The target is a C40 family peptidase from Bacillaceae.

Target sequence: MKVSNTAVSSQTPATNSSKLDALIAEAKKYIGVPYKWGGSTPAAFDCSGYLNYVYNNVGISIPRTVSTIWDATKPVSTPKVGDIVFFNTSSGPSHAGIYLGDNQFIHSGSSTGVTISDMSLSYWKTRYLGVRTAL

Starting nanobody, numbered sequentially along the chain: QVQLQESGGGSVQAGGSLRLSCVASGSIRSILRSDWYRQAPGKQRELVAGIMSKGRTTYGDFVKGRFTISRDNAKNTVYLQMDSLKPEDTAVYYCAALILLSDDYERLYWGHGTQVTVSS

In silico complex, binder last:
């Protein structure tokens, strides 16, 4: 039988739960920021500029465009808080947001700016492509 | 074409109450969500309260039971009852509404804001 382990001090600055909490808090910080094509700062965001900025600020590097974020992430079958949900609003993966649970996601929408939306709304439901993780 | 107009702001002593109203007008098919935000000088805009079309409500942590959001769907009006006001509640309060027009695409509209000033 294996002997008891010596006490081990963890020095991880962020656990998975802590980093997830930081991601969601960072994402919500920008509610109300307007949409701007090509925007990538808190002055104004497009959808992938928002994601790129938010993830980078919690130490997770993702690409700048929706299609490249899609290519760089791993598909999951069941969405978890912090996963990226994708939509086909024009051609292929063309819109994305951060899943918050309860069919909600936060994103920079072209007609809303940064806000929380519901995936069960007809517009989003019919355009839904799936969920992927960058974590 | 959609417009949101806040009213009911003003000055009040600490411990007092105010009731804000926000009327939505224009060609509106449905209001999916109505929110109140606030912004003090030099601070980021923060959620005060929200109410979903199905009635679920959300409040910012700082509210601590002092504010109540409600709505009158017949008048396209959302209210914020603010009780036990503190000087820290001094801000411009904005109404926002997530709205469907004639299509199925949601749009977010903002009001002009109404000043609330709470003196100690």
């Amino acid at each position: 039988m294996k002997v008891s382990n010596t006490a081990v001090s963890s020095q991880t600055p962020a656990t998975n739960s802590s980093k997830l909490d930081a991601l969601i808090a960072e994402a919500k910080k920008y509610i109300g920021v307007p949409y701007k094509w090509g925007g990538s700062t808190p002055a104004a965001f497009d959808c992938s500029g928002y994601l790129n900025y938010v993830y980078n600020n919690v130490g997770i590097s993702i690409p700048r465009t929706v299609s490249t974020i899609w290519d760089a992430t791993k598909p999951v079958s069941t969405p978890k808080v912090g996963d990226i949900v994708f939509f086909n609003t024009s051609s292929g993966p063309s819109h994305a947001g951060i899943y918050l649970g309860d069919n909600q996601f936060i994103h920079s929408g072209s007609s809303t700016g940064v806000t929380i939306s519901d995936m069960s709304l007809s517009y989003w439901k019919t355009r839904y492509l799936g969920v992927r993780t960058a974590l | 074409q959609v417009q949101l107009q806040e009213s009911g702001g003003g000055s009040v002593q600490a411990g007092g109450s105010l009731r804000l109203s926000c009327v939505a007008s224009g060609s509106i098919r449905s209001i999916l969500r109505s929110d109140w935000y606030r912004q003090a000088p030099g601070k980021q805009r923060e959620l005060v309260a929200g109410i979903m079309s199905k009635g679920r409500t959300t409040y910012g942590d700082f509210v601590k039971g002092r504010f109540t959001i409600s709505r009158d769907n017949a008048k396209n009006t959302v209210y914020l009852q603010m009780d036990s006001l503190k000087p820290e509640d001094t801000a411009v309060y904005y109404c926002a509404a997530l709205i469907l027009l004639s299509d199925d695409y949601e749009r977010l509209y903002w009001g002009h804001g109404t000043q609330v000033t709470v003196s100690s």

All structures and outcomes here are computed rather than measured, so every effect on binding is a prediction.

## Round 1: positions 32, 104 and 106

L32→F/D104→I/E106→Q is predicted to be very harmful, and the starting design remains the parent, the best design so far. In the parent, CDR1 residue L32 rests on target L121, while D104 in CDR3 only grazes the target. E106 hydrogen-bonds to target S117 and W124, and through its backbone to S111. Glutamine keeps glutamate's shape but drops its charge, which may weaken those side-chain bonds. The variant has no reliable placement, so its contacts cannot be read.

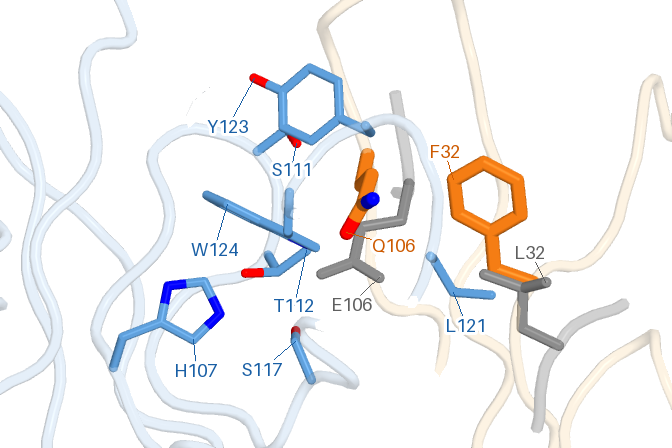
E106→Q and L32→F near target S111, S117, L121 and W124, with old side chains gray, new ones orange and target residues blue. These views use one predicted model apiece and draw its polar contacts as dashes; the text counts only contacts that most of the models share.

## Round 2: positions 32 and 105

L32→F/Y105→F is predicted to be strongly harmful. The parent's Y105, in CDR3, hydrogen-bonds to target S110 and S111 and lies against Y123. Phenylalanine keeps the ring but lacks a polar group for the serines. That could explain why the model cannot place the variant, though L32→F, shared with round 1, is also suspect.

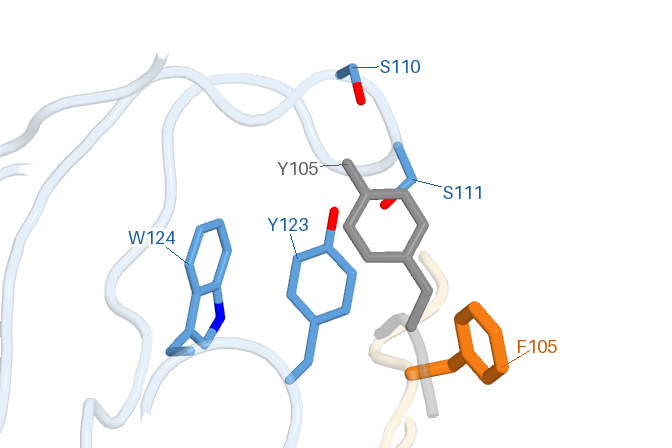
Y105→F beside target S110, S111, Y123 and W124.

## Round 3: positions 32, 100 and 108

The prediction for L32→Y/L100→Y/L108→N is very harmful. In the parent, L32 and, faintly, CDR3's L100 meet target L121. L108 pairs backbone to backbone with target S111 and leans on T112. Two larger rings might crowd L121, and asparagine offers T112 less nonpolar surface, but no dependable complex emerges to separate these ideas.

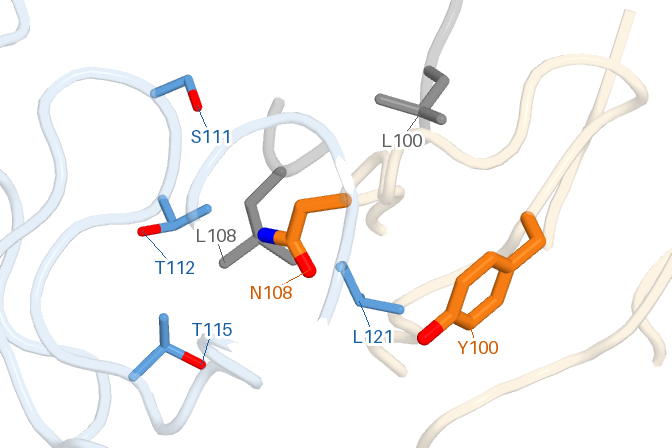
L108→N and L100→Y among target S111, T112, T115 and L121.

## Round 4: positions 33 and 105

R33→K/Y105→E is also predicted to be very harmful. Binder R33, in CDR1, hydrogen-bonds to the target strand at T115 and the backbone of I116. Lysine keeps the charge but lacks arginine's reach and broad hydrogen-bonding tip, while glutamate at 105 removes the ring that meets target Y123. Either loss could leave the binding position as uncertain as it is.

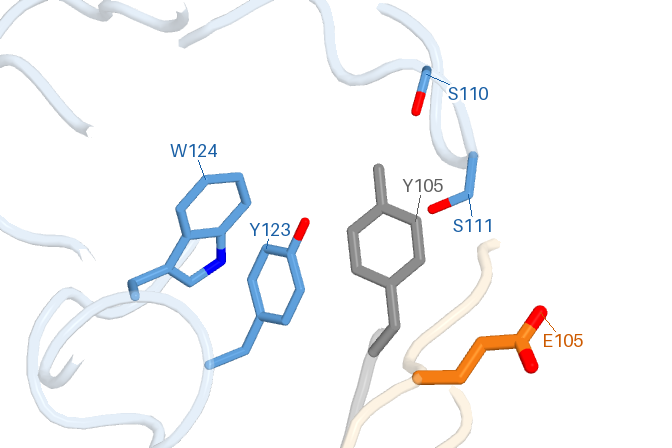
Y105→E laid onto the parent's pose, near target S110, S111 and Y123.

## Round 5: positions 98 and 105

L98→M/Y105→H is predicted to be helpful and becomes the parent. In CDR3, L98 only brushes target T112 and I116, whereas the flexible methionine settles against T112. H105 gives up tyrosine's bond to target S110 but still hydrogen-bonds to S111 and rests on Y123. A compact polar ring seems to suit a spot that is part serine and part aromatic, though the two swaps share the credit.

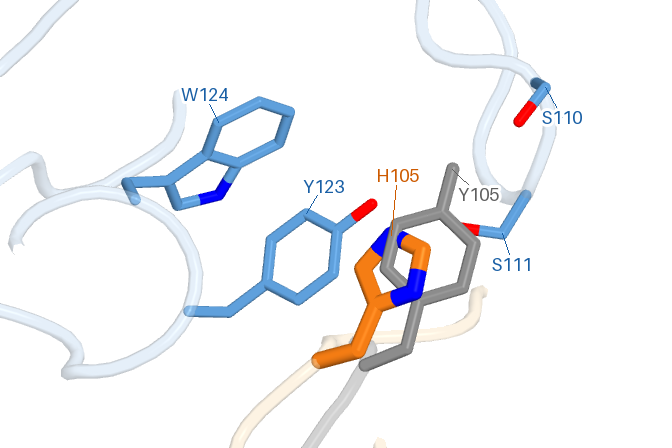
Y105→H next to target S110, S111, Y123 and W124.

## Round 6: positions 104 and 108

D104→Y/L108→I is predicted to do great harm, leaving no credible pose. The parent's D104 now hydrogen-bonds to target S122, a link a bulky tyrosine may be unable to keep. Isoleucine is as nonpolar as leucine, but it branches closer to the main chain and could disturb the backbone pairing of binder 108 with target S111.

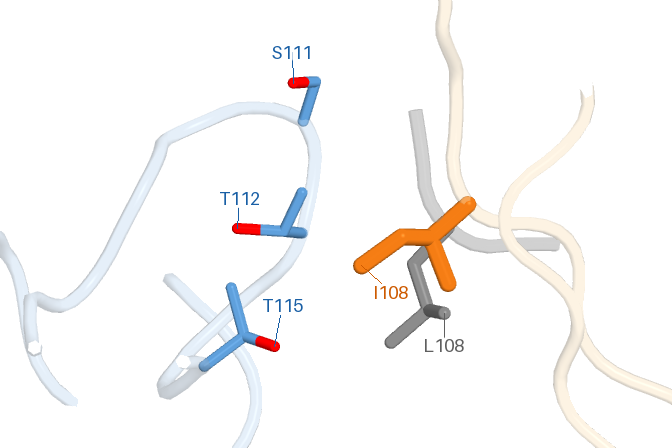
L108→I laid onto the parent's pose, by target S111, T112 and T115.

## Round 7: positions 33 and 108

R33→T/L108→S comes out as very harmful in the prediction. Both swaps shorten a side chain that touches the target. Threonine probably cannot reach target T115 and I116 as R33 does, and serine offers little to replace L108's packing on T112. The model finds no settled arrangement for the two proteins.

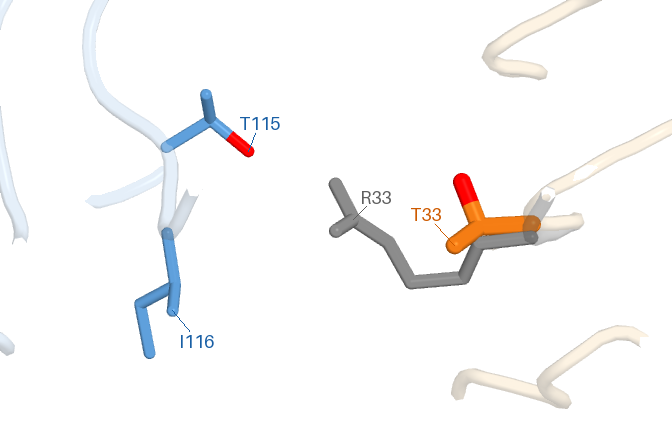
R33→T laid onto the parent's pose, facing target T115 and I116.

## Round 8: positions 104, 106 and 108

D104→Q/E106→S/L108→Y is predicted to be severely harmful. These CDR3 residues normally engage target S122, the S117 and W124 pair, and S111 and T112, respectively. Serine is probably too short for glutamate's hydrogen bonds, and tyrosine may be too large beside T112. Without a trustworthy pose, the cause stays open.

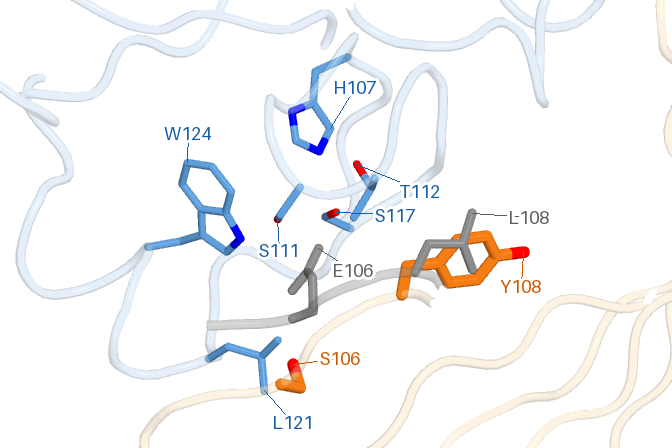
E106→S and L108→Y laid onto the parent's pose, among target S111, T112, S117 and W124.

## Round 9: positions 33, 103 and 105

For R33→Y/D103→P/H105→Y, the predicted effect is very harmful, with no convincing complex. Tyrosine at 33 cannot copy arginine's bonding to target T115 and I116. Binder D103 has no lasting target contact, but proline could reshape CDR3 around it. Tyrosine at 105 is compatible with the starting pose, so it seems unlikely to be the whole cause.

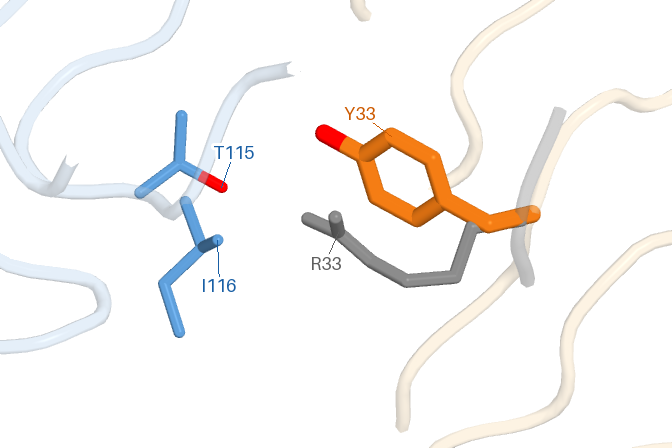
R33→Y laid onto the parent's pose, opposite target T115 and I116.

## Round 10: positions 32, 98 and 107

L32→Y/M98→L/R107→S is predicted to be helpful, and all three swaps carry forward. Y32 keeps leucine's packing on target L121 and adds a hydrogen bond to D118, a natural fit for a ring tipped with a hydroxyl. The restored L98 only skims target T112, so methionine's closer contact appears dispensable. S107, like the arginine before it, hardly meets target S111 and T112.

Elsewhere, binder D103 gains a salt bridge to target R127. No swap is isolated, but this result suggests that L32→Y alone does not account for round 3.

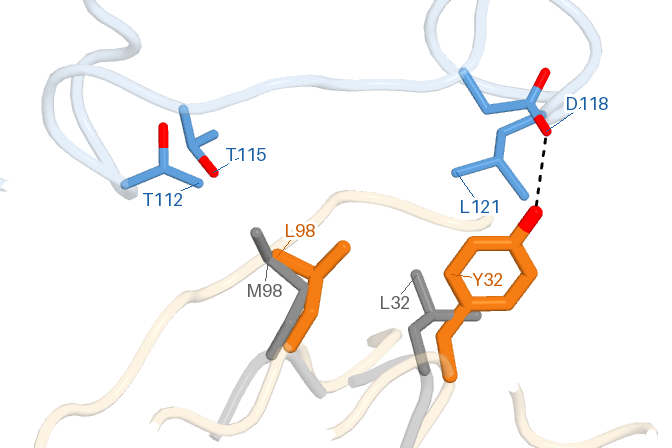
L32→Y and M98→L with target T112, T115, D118 and L121.

## Round 11: positions 98, 105 and 108

L98→P/H105→N/L108→N is predicted to be highly harmful, and the variant cannot be placed with confidence. In this parent, H105 mainly packs on target Y123, which ringless asparagine may do poorly. N108 again removes the nonpolar partner of target T112. L98 contributes little contact, but proline there could distort the base of CDR3.

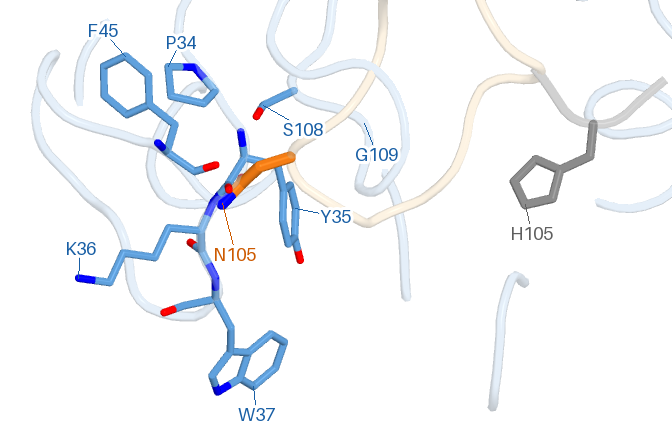
H105→N laid onto the parent's pose, with target Y35, K36, W37 and S108.

## Round 12: positions 32 and 98

Y32→W/L98→R is predicted to be very harmful. Here a pose survives, and W32 holds neither of tyrosine's contacts with target D118 and L121. R98 hydrogen-bonds to target T115 and the I116 backbone, exactly the bonds that binder R33 loses, so the new arginine appears to displace the old one.

Binder L100 also leaves target L121. New contacts from binder Q44 to target K28, and from binder S107 to the target's S111 backbone, do not compensate.

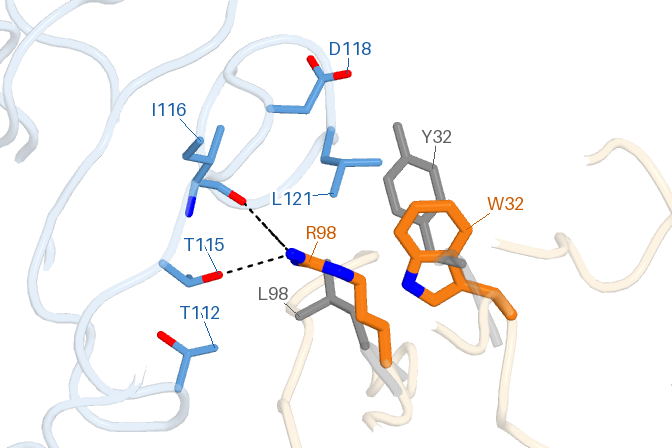
L98→R and Y32→W around target T115, I116, D118 and L121.

## Round 13: positions 32 and 107

Y32→N/S107→R is predicted to be strongly harmful. The shorter N32 loses the bond to target D118 and scarcely reaches L121, and binder L100 stops packing there too. R107 does gain contact with target S111. Since earlier parents carry R107, the loss of cover over L121 is the likelier cause, although the swaps are not tested separately.

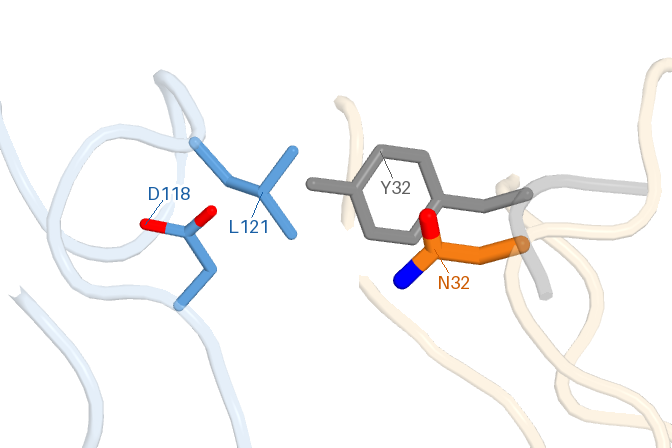
Y32→N beside target D118 and L121.

## Round 14: positions 103 and 106

Great harm is predicted for D103→W/E106→Y, which yields no reliable pose. The parent's D103 packs on target Y123, pairs with its backbone and forms the salt bridge to R127. E106 still bonds to target S117 and W124. Large uncharged rings at both positions probably disrupt this polar network along the target's helix and neighboring strand.

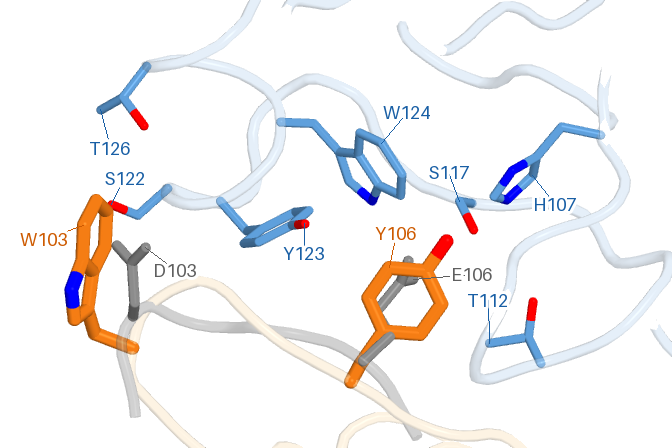
E106→Y and D103→W laid onto the parent's pose, near target S117, S122, Y123 and W124.

## Round 15: positions 100 and 105

L100→Y/H105→I is predicted to be very harmful, and the binder's position becomes uncertain. L100 shares target L121 with binder Y32, so another tyrosine may not fit. Isoleucine at 105 replaces a flat polar ring with a branched nonpolar group, plausibly a poorer match for target Y123.

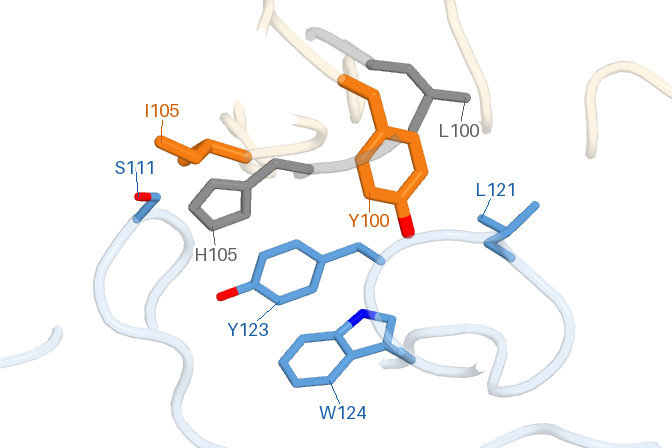
L100→Y and H105→I among target S111, L121, Y123 and W124.

## Round 16: positions 32, 105 and 107

Y32→N/H105→Y/S107→R is predicted to be severely harmful. This is round 13 with tyrosine restored at 105, opposite target Y123, and now no dependable pose remains. The starting design has both Y105 and R107 and differs only in having L32. That comparison points to asparagine being a poor partner for target L121.

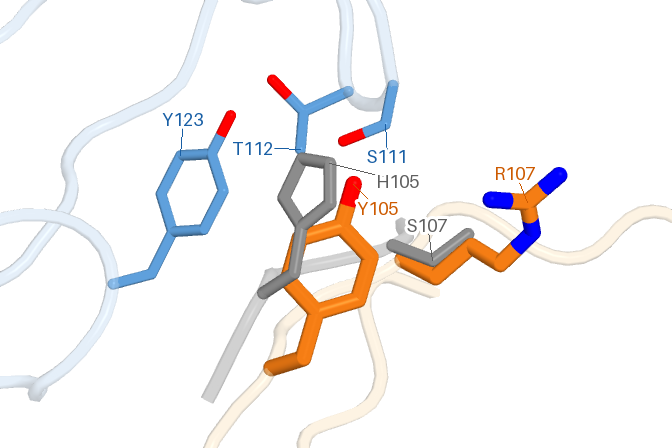
H105→Y and S107→R with target S111, T112 and Y123.

## Round 17: positions 100, 106 and 107

The model rates L100→W/E106→S/S107→Y as very harmful and gives no firm placement. Tryptophan may overfill the space at target L121, while serine again takes away the carboxylate that bonds to target S117 and W124. Binder S107 makes so little contact that the parent's structure says little about tyrosine there.

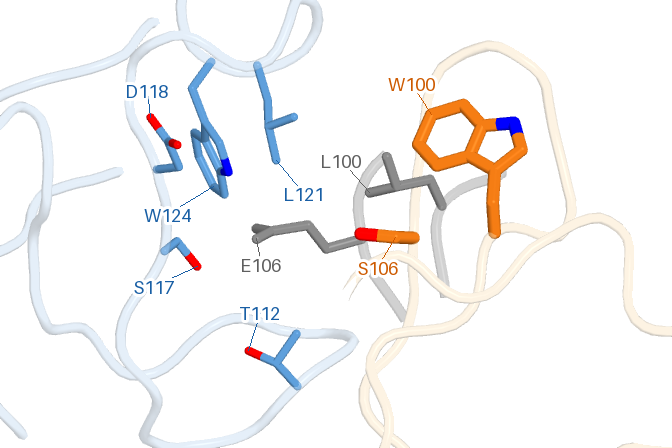
E106→S and L100→W laid onto the parent's pose, near target S117, D118, L121 and W124.

## Round 18: positions 103 and 105

D103→P/H105→Y is predicted to be very harmful, again without a credible complex. Proline cannot form the salt bridge to target R127, and its rigid backbone may upset the pairing with target Y123. Tyrosine at 105 packs on Y123 in the starting design, so proline is the stronger suspect, though it is never tried alone.

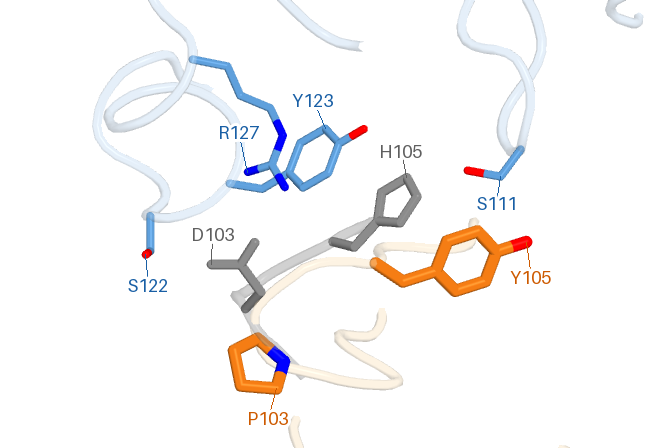
D103→P and H105→Y near target S111, S122, Y123 and R127.

## The final design and what the target wants

The best design overall comes from round 10 and differs from the start by L32→Y/Y105→H/R107→S. It is predicted to bind better than the start, with moderate confidence in the modeled interface.

Final sequence: QVQLQESGGGSVQAGGSLRLSCVASGSIRSIYRSDWYRQAPGKQRELVAGIMSKGRTTYGDFVKGRFTISRDNAKNTVYLQMDSLKPEDTAVYYCAALILLSDDHESLYWGHGTQVTVSS

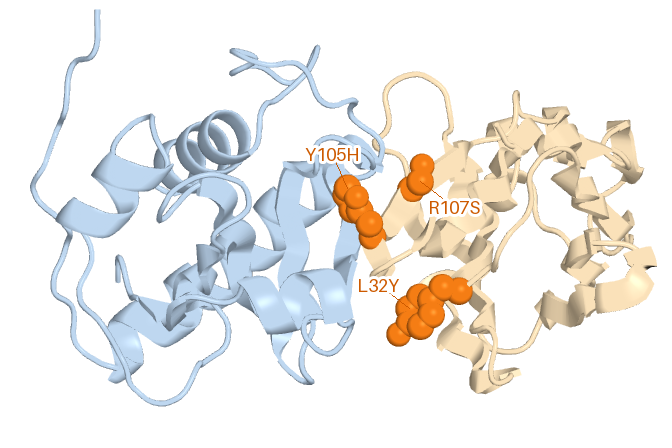
The whole final complex, with the target pale blue, the binder pale orange and side chains that differ from the start as orange spheres.

The predictions favor covering target L121 with nonpolar surface from binder Y32 and L100, with the tyrosine hydroxyl reaching target D118. They favor arginine at binder 33 for target T115 and the I116 backbone. In CDR3, they favor aspartate at 103 for target Y123 and R127, a compact ring at 105 against Y123, and glutamate at 106 for S117 and W124. Leucine at 108 packs on target T112 while its backbone pairs with S111.

Binder D104 also rests on target L121, whereas positions 98 and 107 make only light contact. The framework residues Y37, Q44 and W110 meet target I31, K29 and G32, respectively, but remain untested.

The predictions argue against asparagine or tryptophan at binder 32, a competing arginine at 98, large rings at 100, proline in CDR3, and replacing R33, D103, E106 or L108. Because every round combines swaps, these are inferences from combinations, and single swaps would be needed to confirm them.